# Tuning a minibinder against a bacterial NTF2 family protein

Our starting design is a helical minibinder of 88 residues, set against a bacterial protein of the nuclear transport factor 2 (NTF2) family.

Target sequence: MKTTFTAKSVALITLFVFGCTHSTSITESEVIKAINNFFSALDVEKFDRNRVADLVTNDFRIYEMENDFTLEQFFEYVDSQSQGLSATSWELSNYTVSIDEHSAHVHYSNKGEFVMTDDKGNEKTLHIEWLESAYFVQENGVLKLKFLHSDDITKENSTDSE

Starting binder: RRLIEEIERILERILELAERRNEDDGRFSFLFFRFRSYINRGRAERASDYVDFFEFLFKDNPELQAAIREYNKLVDERNAARRRRRRR

Predicted structure:
């Protein structure tokens, strides 16, 4: 007797709640946080393939160094890079965000630092600078990175000053 | 023949020597990947930042260090030639 009436009511409530979870507005701060989380997940001390995979779409692509990488191909590139590094960091700045109902784009400057250690424990830091463009889509209320394009900035200014 | 072509040739030699030295280690693969990509794309000017890291990482390899010294000499010659053009 009690079970029959309760089950019917729960079914109707469940349908209503499901519909609400698919409709969230994207904000500029969420987009900026999302791209910073992606690079934070690549940090040499925190790197975890599953953590990075949770931040991107299943069909994620990254263009870098004139290569078109899938996520798995990107991991092969990143995993080998993390060996022999003692520290990594990325500093993102100069954001420009464009937001639609279910997608967003951001472009920005990125300064990376990569600390290498020789056999004697001496350190040398590699600096890489990019101009980057990232495209996000919202999947089941969650902002996911679908595409990242990284352009290396040319380091010609000191040579030209001669 | 030309100074730029000599620089590109010596960069290829530096990469070859560094890859041979690193063959069983597997470390710094991103350094090698980026260096090779710049050479392959005709962006030899960007490769100079990476020569310093090969010099740093492989201090005990005399053949590689000699190739790096040759590279540095060619770059100095190019820079001096560029300065002479500016004075005119």
């Amino acid at each position: 007797m009690k079970t029959t009436f309760t089950a019917k009511s729960v079914a109707l409530i469940t349908l209503f709640v499901f519909g609400c979870t698919h409709s969230t507005s994207i904000t500029e701060s969420e987009v900026i946080k999302a791209i910073n989380n992606f690079f934070s997940a690549l940090d040499v001390e925190k790197f975890d393939r599953n953590r990075v995979a949770d931040l991107v779409t299943n069909d994620f692509r990254i263009y870098e160094m004139e290569n078109d990488f899938t996520l798995e191909q990107f991991f092969e590139y990143v995993d080998s890079q993390s060996q022999g590094l003692s520290a990594t960091s990325w500093e993102l700045s100069n954001y420009t965000v464009s937001i639609d109902e279910h997608s967003a784009h951001v472009h920005y400057s990125n300064k990376g630092e990569f600390v290498m250690t020789d056999d004697k424990g001496n350190e040398k830091t590699l600096h890489i600078e990019w101009l980057e463009s990232a495209y996000f889509v919202q999947e089941n209320g969650v902002l996911k990175l679908k595409f990242l394009h990284s352009d290396d900035i040319t380091k010609e200014n000191s040579t030209d000053s001669e | 023949r030309r100074l730029i072509e000599e620089i590109e040739r010596i960069l290829e030699r530096i990469l070859e020597l560094a890859e041979r030295r690193n063959e069983d280690d597997g470390r710094f693969s991103f350094l090698f990947f980026r260096f090779r990509s710049y050479i392959n794309r005709g962006r030899a000017e960007r490769a100079s930042d990476y020569v310093d890291f090969f010099e740093f990482l492989f201090k005990d390899n005399p053949e590689l260090q000699a190739a790096i010294r040759e590279y540095n000499k060619l770059v100095d010659e190019r820079n001096a030639a560029r300065r002479r053009r500016r004075r005119r």

Helices 2 and 3 of the binder supply most of the interface. On helix 2, F30 and F33 lie against a largely hydrophobic surface that includes target M65, Y77, F114 and I128, while R34 and R41 pair with acidic residues nearby. Helix 3 lays Y50, F53, F56 and L57 across the target's strands between M116 and L126. Helix 4 reaches the target's C-terminal tail.

All structures and binding changes here are computational predictions, not experimental observations. Each variant is compared with the template, the best design up to that point. Substitutions always refer to the binder.

## 1. R2->S/Y50->F

This pair is predicted to weaken binding. Position 2, on helix 1, stays clear of the target either way. On helix 3, Y50 rests against target L126, a contact that phenylalanine does not keep. The hydroxyl may help position the ring, though the substitutions are not tested separately.

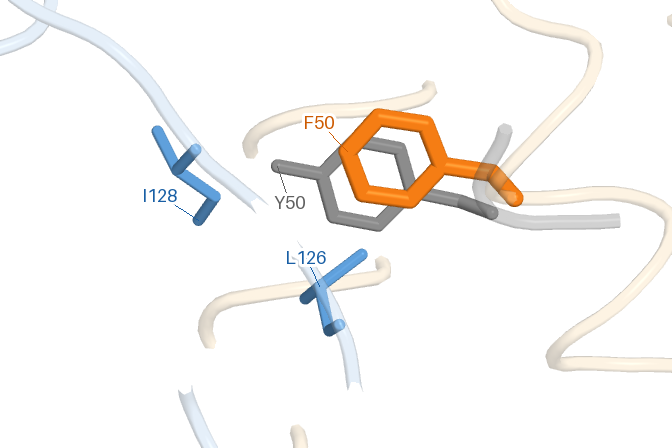
Y50->F near target L126 and I128, with the old side chain in gray, the new one in orange and target residues in blue. In every panel, a dashed line is a polar contact in that particular model; a bond that most other predictions lack is treated as absent in the text.

## 2. L57->K/N79->H

Predicted binding is essentially unchanged. Lysine at 57 still touches target M116, plausibly through its hydrocarbon stem, and H79 on helix 4 picks up target T159. Contacts around helix 2 shuffle without a net benefit, so the template stays.

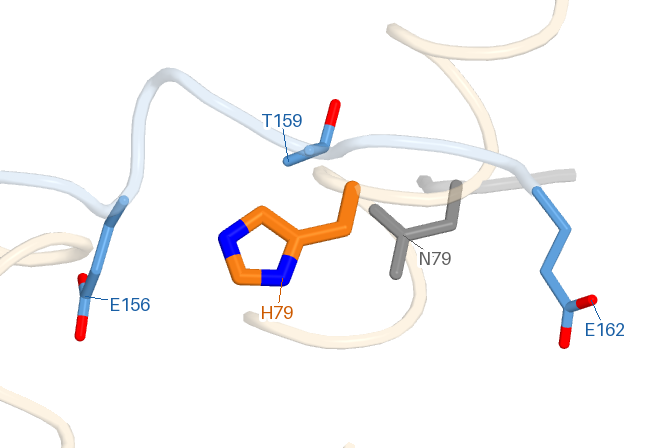
N79->H with target E156, T159 and E162.

## 3. F33->Y/N79->L

Together these are predicted to destabilize the complex. Tyrosine at 33 keeps target M65 and Y77 and adds a hydrogen bond to N67, but loses F69. Binder F28 also leaves target G84. L79, like the asparagine it replaces, has no lasting contact, so the source of the penalty is unclear.

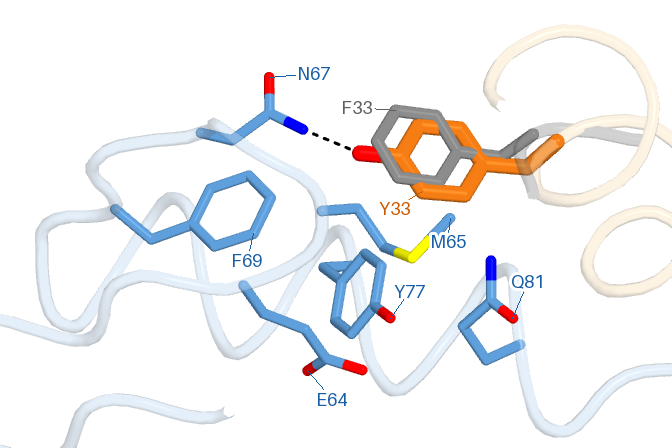
F33->Y among target M65, N67, F69 and Y77.

## 4. F33->Y/R83->A

The model predicts weaker binding. Y33 again trades target F69 for a hydrogen bond to N67, this time also reaching Q81. Alanine on helix 4 gives up the arginine's contact with target E162, and binder F28 and S29 slip off target G84 and S80. Either substitution could be responsible.

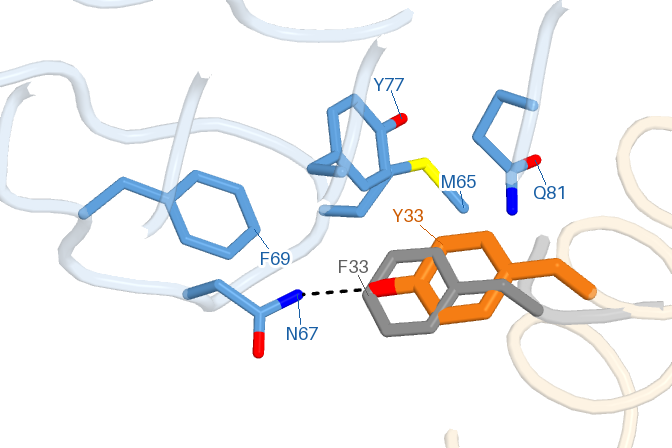
F33->Y with target M65, N67, Y77 and Q81.

## 5. R34->K/R86->F

This variant is predicted to destabilize the complex. Lysine at 34 preserves the salt bridges to target E64 and D152 but no longer touches I128, so arginine's broad, flat tip may offer more than charge. On helix 4, phenylalanine loses R86's hydrogen bond to the backbone of target D160, another possible cost.

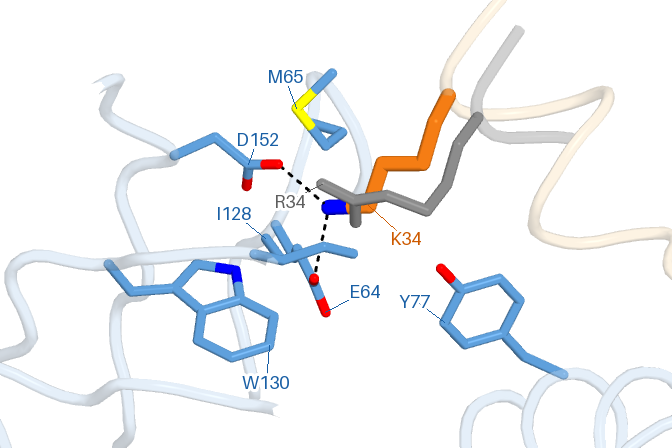
R34->K near target E64, M65, I128 and D152.

## 6. R46->I

On its own, this substitution is predicted to weaken binding. Both side chains touch target T154 from early in helix 3, so the contacts offer no explanation. A short, branched, wholly nonpolar residue may be a poor match for this polar loop.

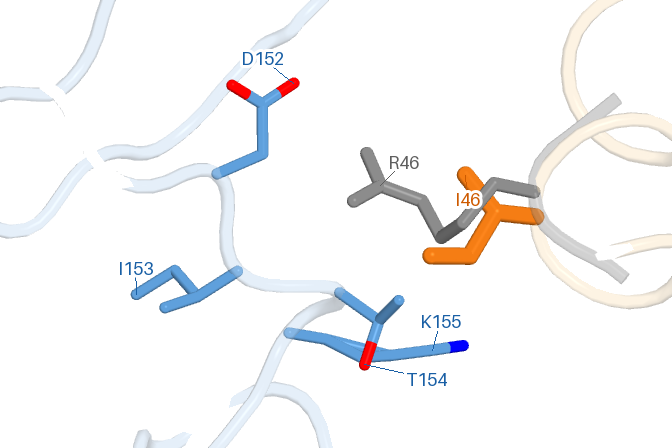
R46->I beside target D152, I153 and T154.

## 7. F28->L

Leucine here is predicted to destabilize the complex. In the loop before helix 2, F28 spans target G84 and M116, and leucine retains only M116 of that pair. New backbone hydrogen bonds form to target S80, but binder F30 loses target L126. The larger ring probably helps seat this end of the helix.

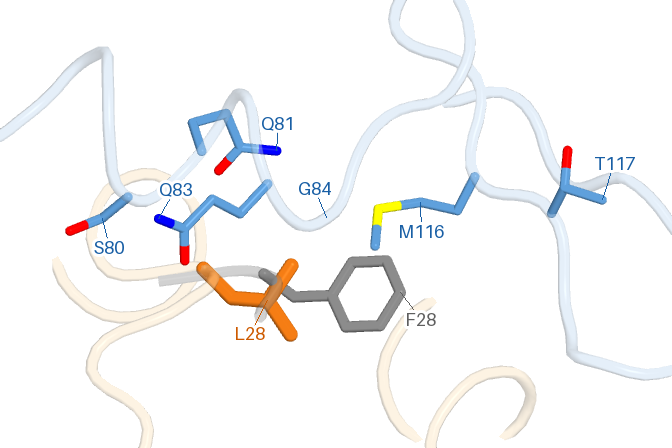
F28->L near target S80, G84 and M116.

## 8. F33->N

The prediction is weaker binding. Asparagine holds none of the phenylalanine's contacts with target M65, F69 and Y77, and binder Y38 also loses target M65. A new salt bridge from binder R41 to target D152 does not make up for it. A small polar side chain seems unable to cover this hydrophobic patch.

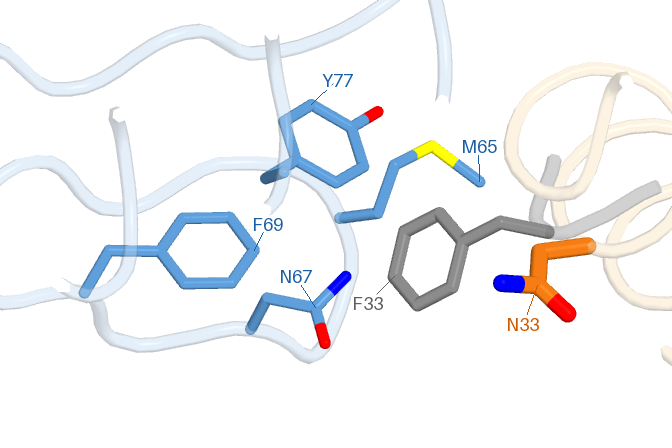
F33->N with target M65, F69 and Y77.

## 9. F53->I/F56->E

These substitutions are predicted to weaken binding severely. F53 reaches target M116, K124, T125 and L126, whereas isoleucine reaches only L126. Glutamate at 56 forms a salt bridge with target K124 but abandons D118, N122 and E123. The charge pair appears to be poor compensation for so much lost surface on helix 3.

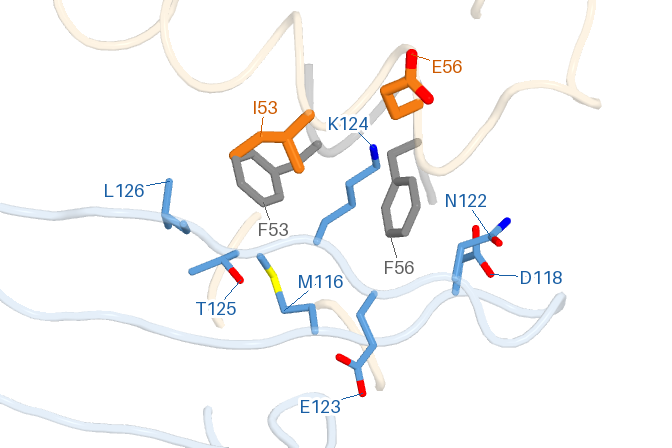
F53->I/F56->E over target M116, D118 and N122 through L126.

## 10. F56->Q

This single substitution is predicted to destabilize the complex. Glutamine makes no persistent contact where the ring lay across target D118, N122, E123 and K124. The binder also shifts, and its F28 loses target G84 and M116. Although the surface under position 56 is polar, it seems to suit a flat ring that can rest on backbone and side-chain carbons.

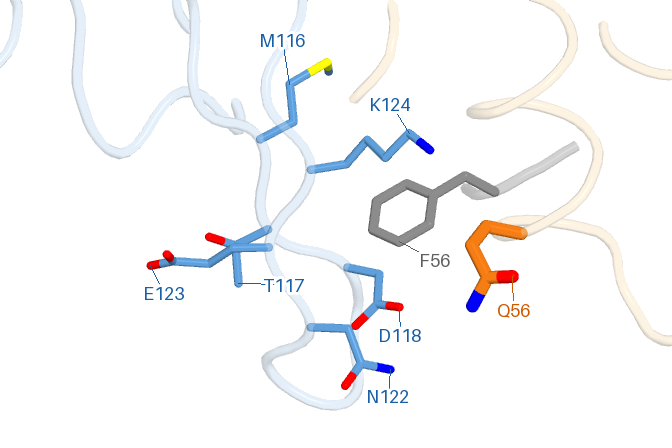
F56->Q near target D118, N122, E123 and K124.

## 11. S37->F/F53->M

The pair is predicted to strengthen binding. On helix 2, serine only grazes target M65, while phenylalanine covers both M65 and E66. Long, flexible methionine at 53 keeps target M116, K124, T125 and L126, although binder F33 loses target F69. The added surface at 37 is a plausible source of the gain, but neither substitution is isolated. Both enter the template.

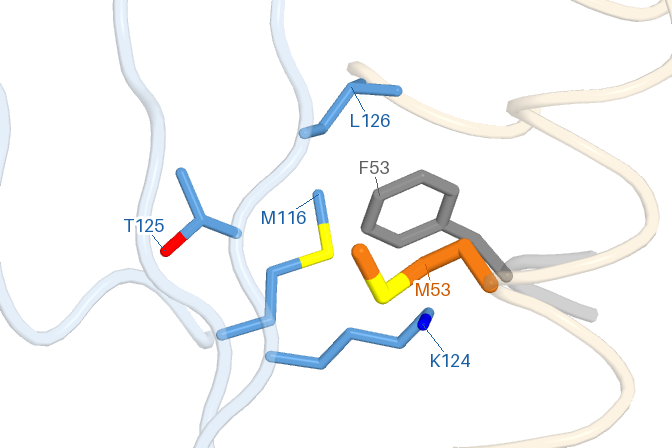
F53->M against target M116, K124, T125 and L126.

## 12. S29->P/F33->Y

This combination is predicted to stabilize the complex. Proline exchanges the serine's hydrogen bond to the backbone of target S80 for contact with Q81 and Q83, and its rigid ring often suits the start of a helix. Y33 keeps target M65 and Y77, adds Q81 and hydrogen-bonds to N67.

Why does tyrosine fare differently than in variants 3 and 4? This template has already lost the contact with target F69, so there may be less to give up, or proline may supply the benefit. Both substitutions are carried forward.

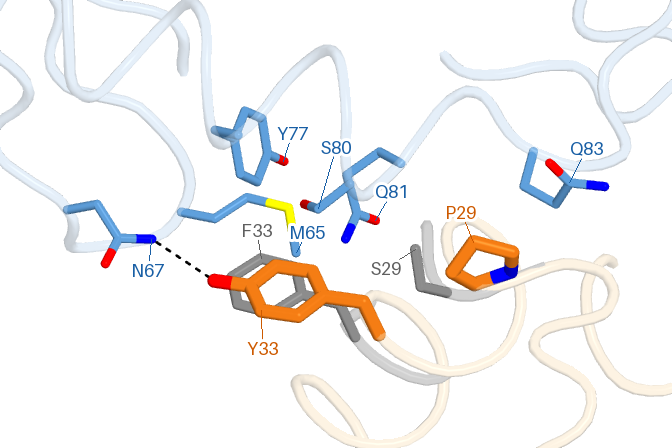
S29->P/F33->Y with target M65, N67, Y77, Q81 and Q83.

## 13. F30->Y/R34->I

These are predicted to destabilize the complex sharply, and the model can no longer place the binder reliably. In the template, F30 nestles among target Q81, L85, F114, L126 and I128, where a hydroxyl may be hard to accommodate. Isoleucine at 34 cannot form the salt bridge to target D152. Either change could be the cause.

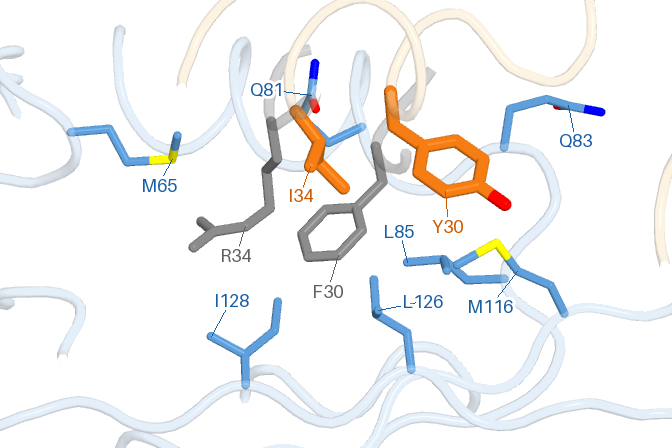
F30->Y/R34->I laid onto the template's pose, near target M65, L85, L126 and I128.

## 14. D52->E/L57->Y

Binding is predicted to stay about the same. Position 52 only brushes target K124 with either acid. Y57 hydrogen-bonds to the backbone of target M116 and K124, but the salt bridges from binder R27 and K59 to target D119 and D118 disappear. Gains and losses may cancel, and the template is unchanged.

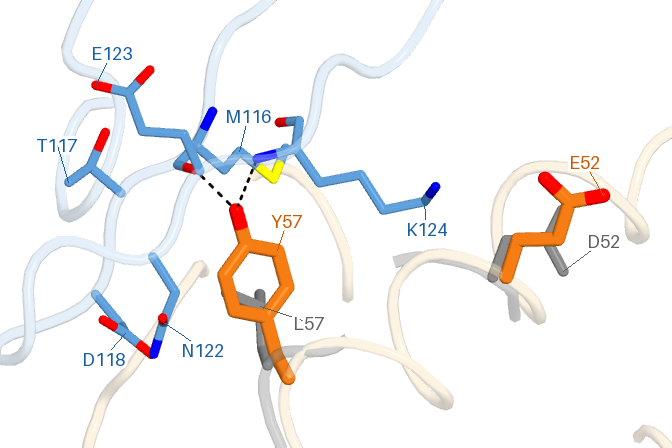
D52->E/L57->Y near target M116, D118, N122 and K124.

## 15. P29->W/Y33->I

This variant is predicted to weaken binding. Tryptophan touches target S80 in place of Q81 and Q83. Isoleucine at 33 only skims target M65, losing Y77, Q81 and the hydrogen bond to N67. Together with variant 8, this suggests that position 33 needs a ring's reach, though W29 may share the blame.

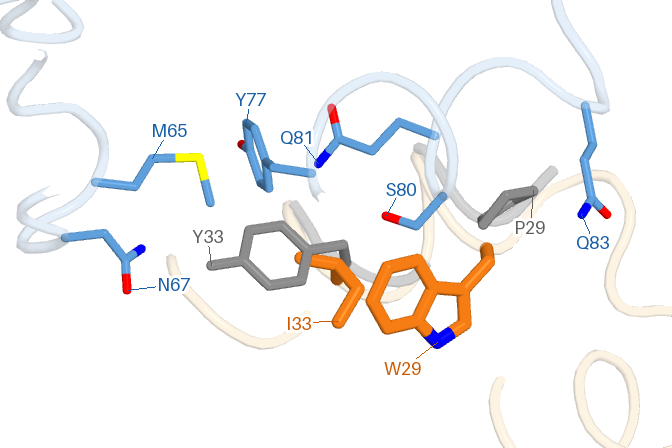
P29->W/Y33->I with target M65, N67, Y77, S80 and Q81.

## 16. F56->N

Asparagine is predicted to weaken binding drastically, leaving the binder's placement uncertain. The template's ring covers target D118 and N122 through K124, a span that a short amide is unlikely to match. The result agrees with variants 9 and 10, which also put smaller, polar residues here.

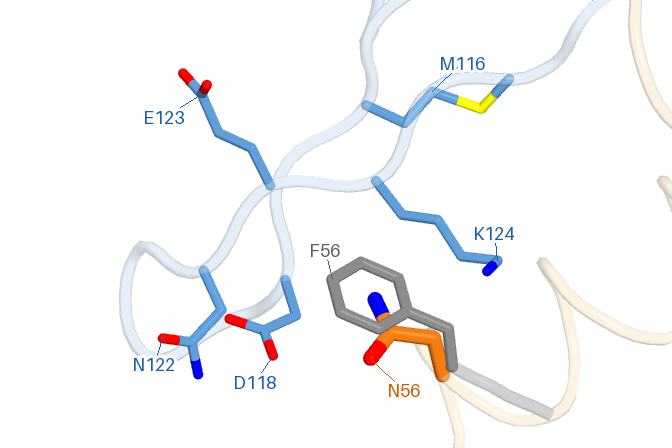
F56->N laid onto the template's pose, near target D118, N122, E123 and K124.

## 17. I4->M/F37->Y

The pair is predicted to leave stability about where it was. Position 4, on helix 1, remains away from the target. Tyrosine at 37 covers target M65 and E66 just as phenylalanine does, with no new partner for its hydroxyl. The template keeps I4 and F37.

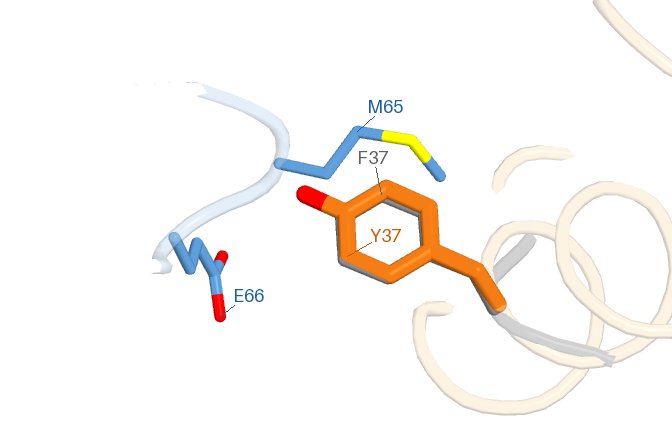
F37->Y against target M65 and E66.

## 18. R46->Y

Tyrosine is predicted to strengthen binding and joins the template. Like the arginine in this template, it touches target D152, I153 and T154 and hydrogen-bonds to the backbone of D152, so the contacts alone do not explain the gain. A rigid ring may fit the loop more snugly while retaining a polar tip, which the isoleucine of variant 6 lacks.

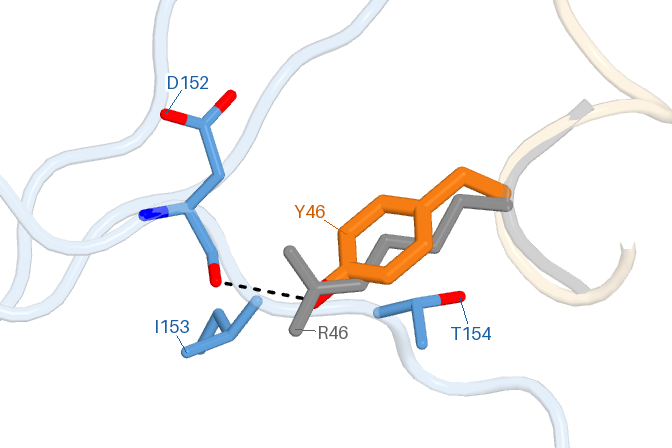
R46->Y beside target D152, I153 and T154.

## The final design

The best design is variant 18, carrying S29->P/F33->Y/S37->F/R46->Y/F53->M. It is predicted to bind far more strongly than the starting design, with a confidently modelled interface.

Final binder: RRLIEEIERILERILELAERRNEDDGRFPFLFYRFRFYINRGRAEYASDYVDMFEFLFKDNPELQAAIREYNKLVDERNAARRRRRRR

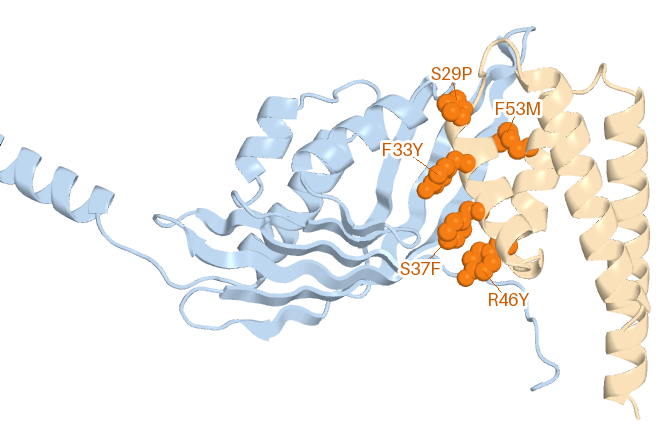
The whole final complex, with the target in pale blue, the binder in pale orange and side chains that differ from the start as orange spheres.

## What this target wants

On helix 2, the predictions favor broad aromatic coverage with a few well-placed charges. That means F30 in the hydrophobic patch around target F114 and I128, a ring at 33 against target M65 and Y77, and phenylalanine or tyrosine at 37 over target M65 and E66. Arginine at 34 pairs with target E64 and D152 while also touching I128. At the helix's start, F28 is preferred to leucine, and P29 is favored together with Y33.

On helix 3, they favor tyrosine at 46 against target D152 through T154, Y50 beside target L126, and methionine or phenylalanine at 53 to span target M116 and K124 through L126. Keeping F56 is the most consistent lesson, while position 57 looks tolerant.

The predictions argue against smaller polar residues at 33 and 56, and against changing F30 and R34 together. Isoleucine also fares poorly at 46 and, alongside other substitutions, at 33, 34 and 53. A new hydrogen bond or salt bridge seldom seems to repay the loss of a well-seated ring.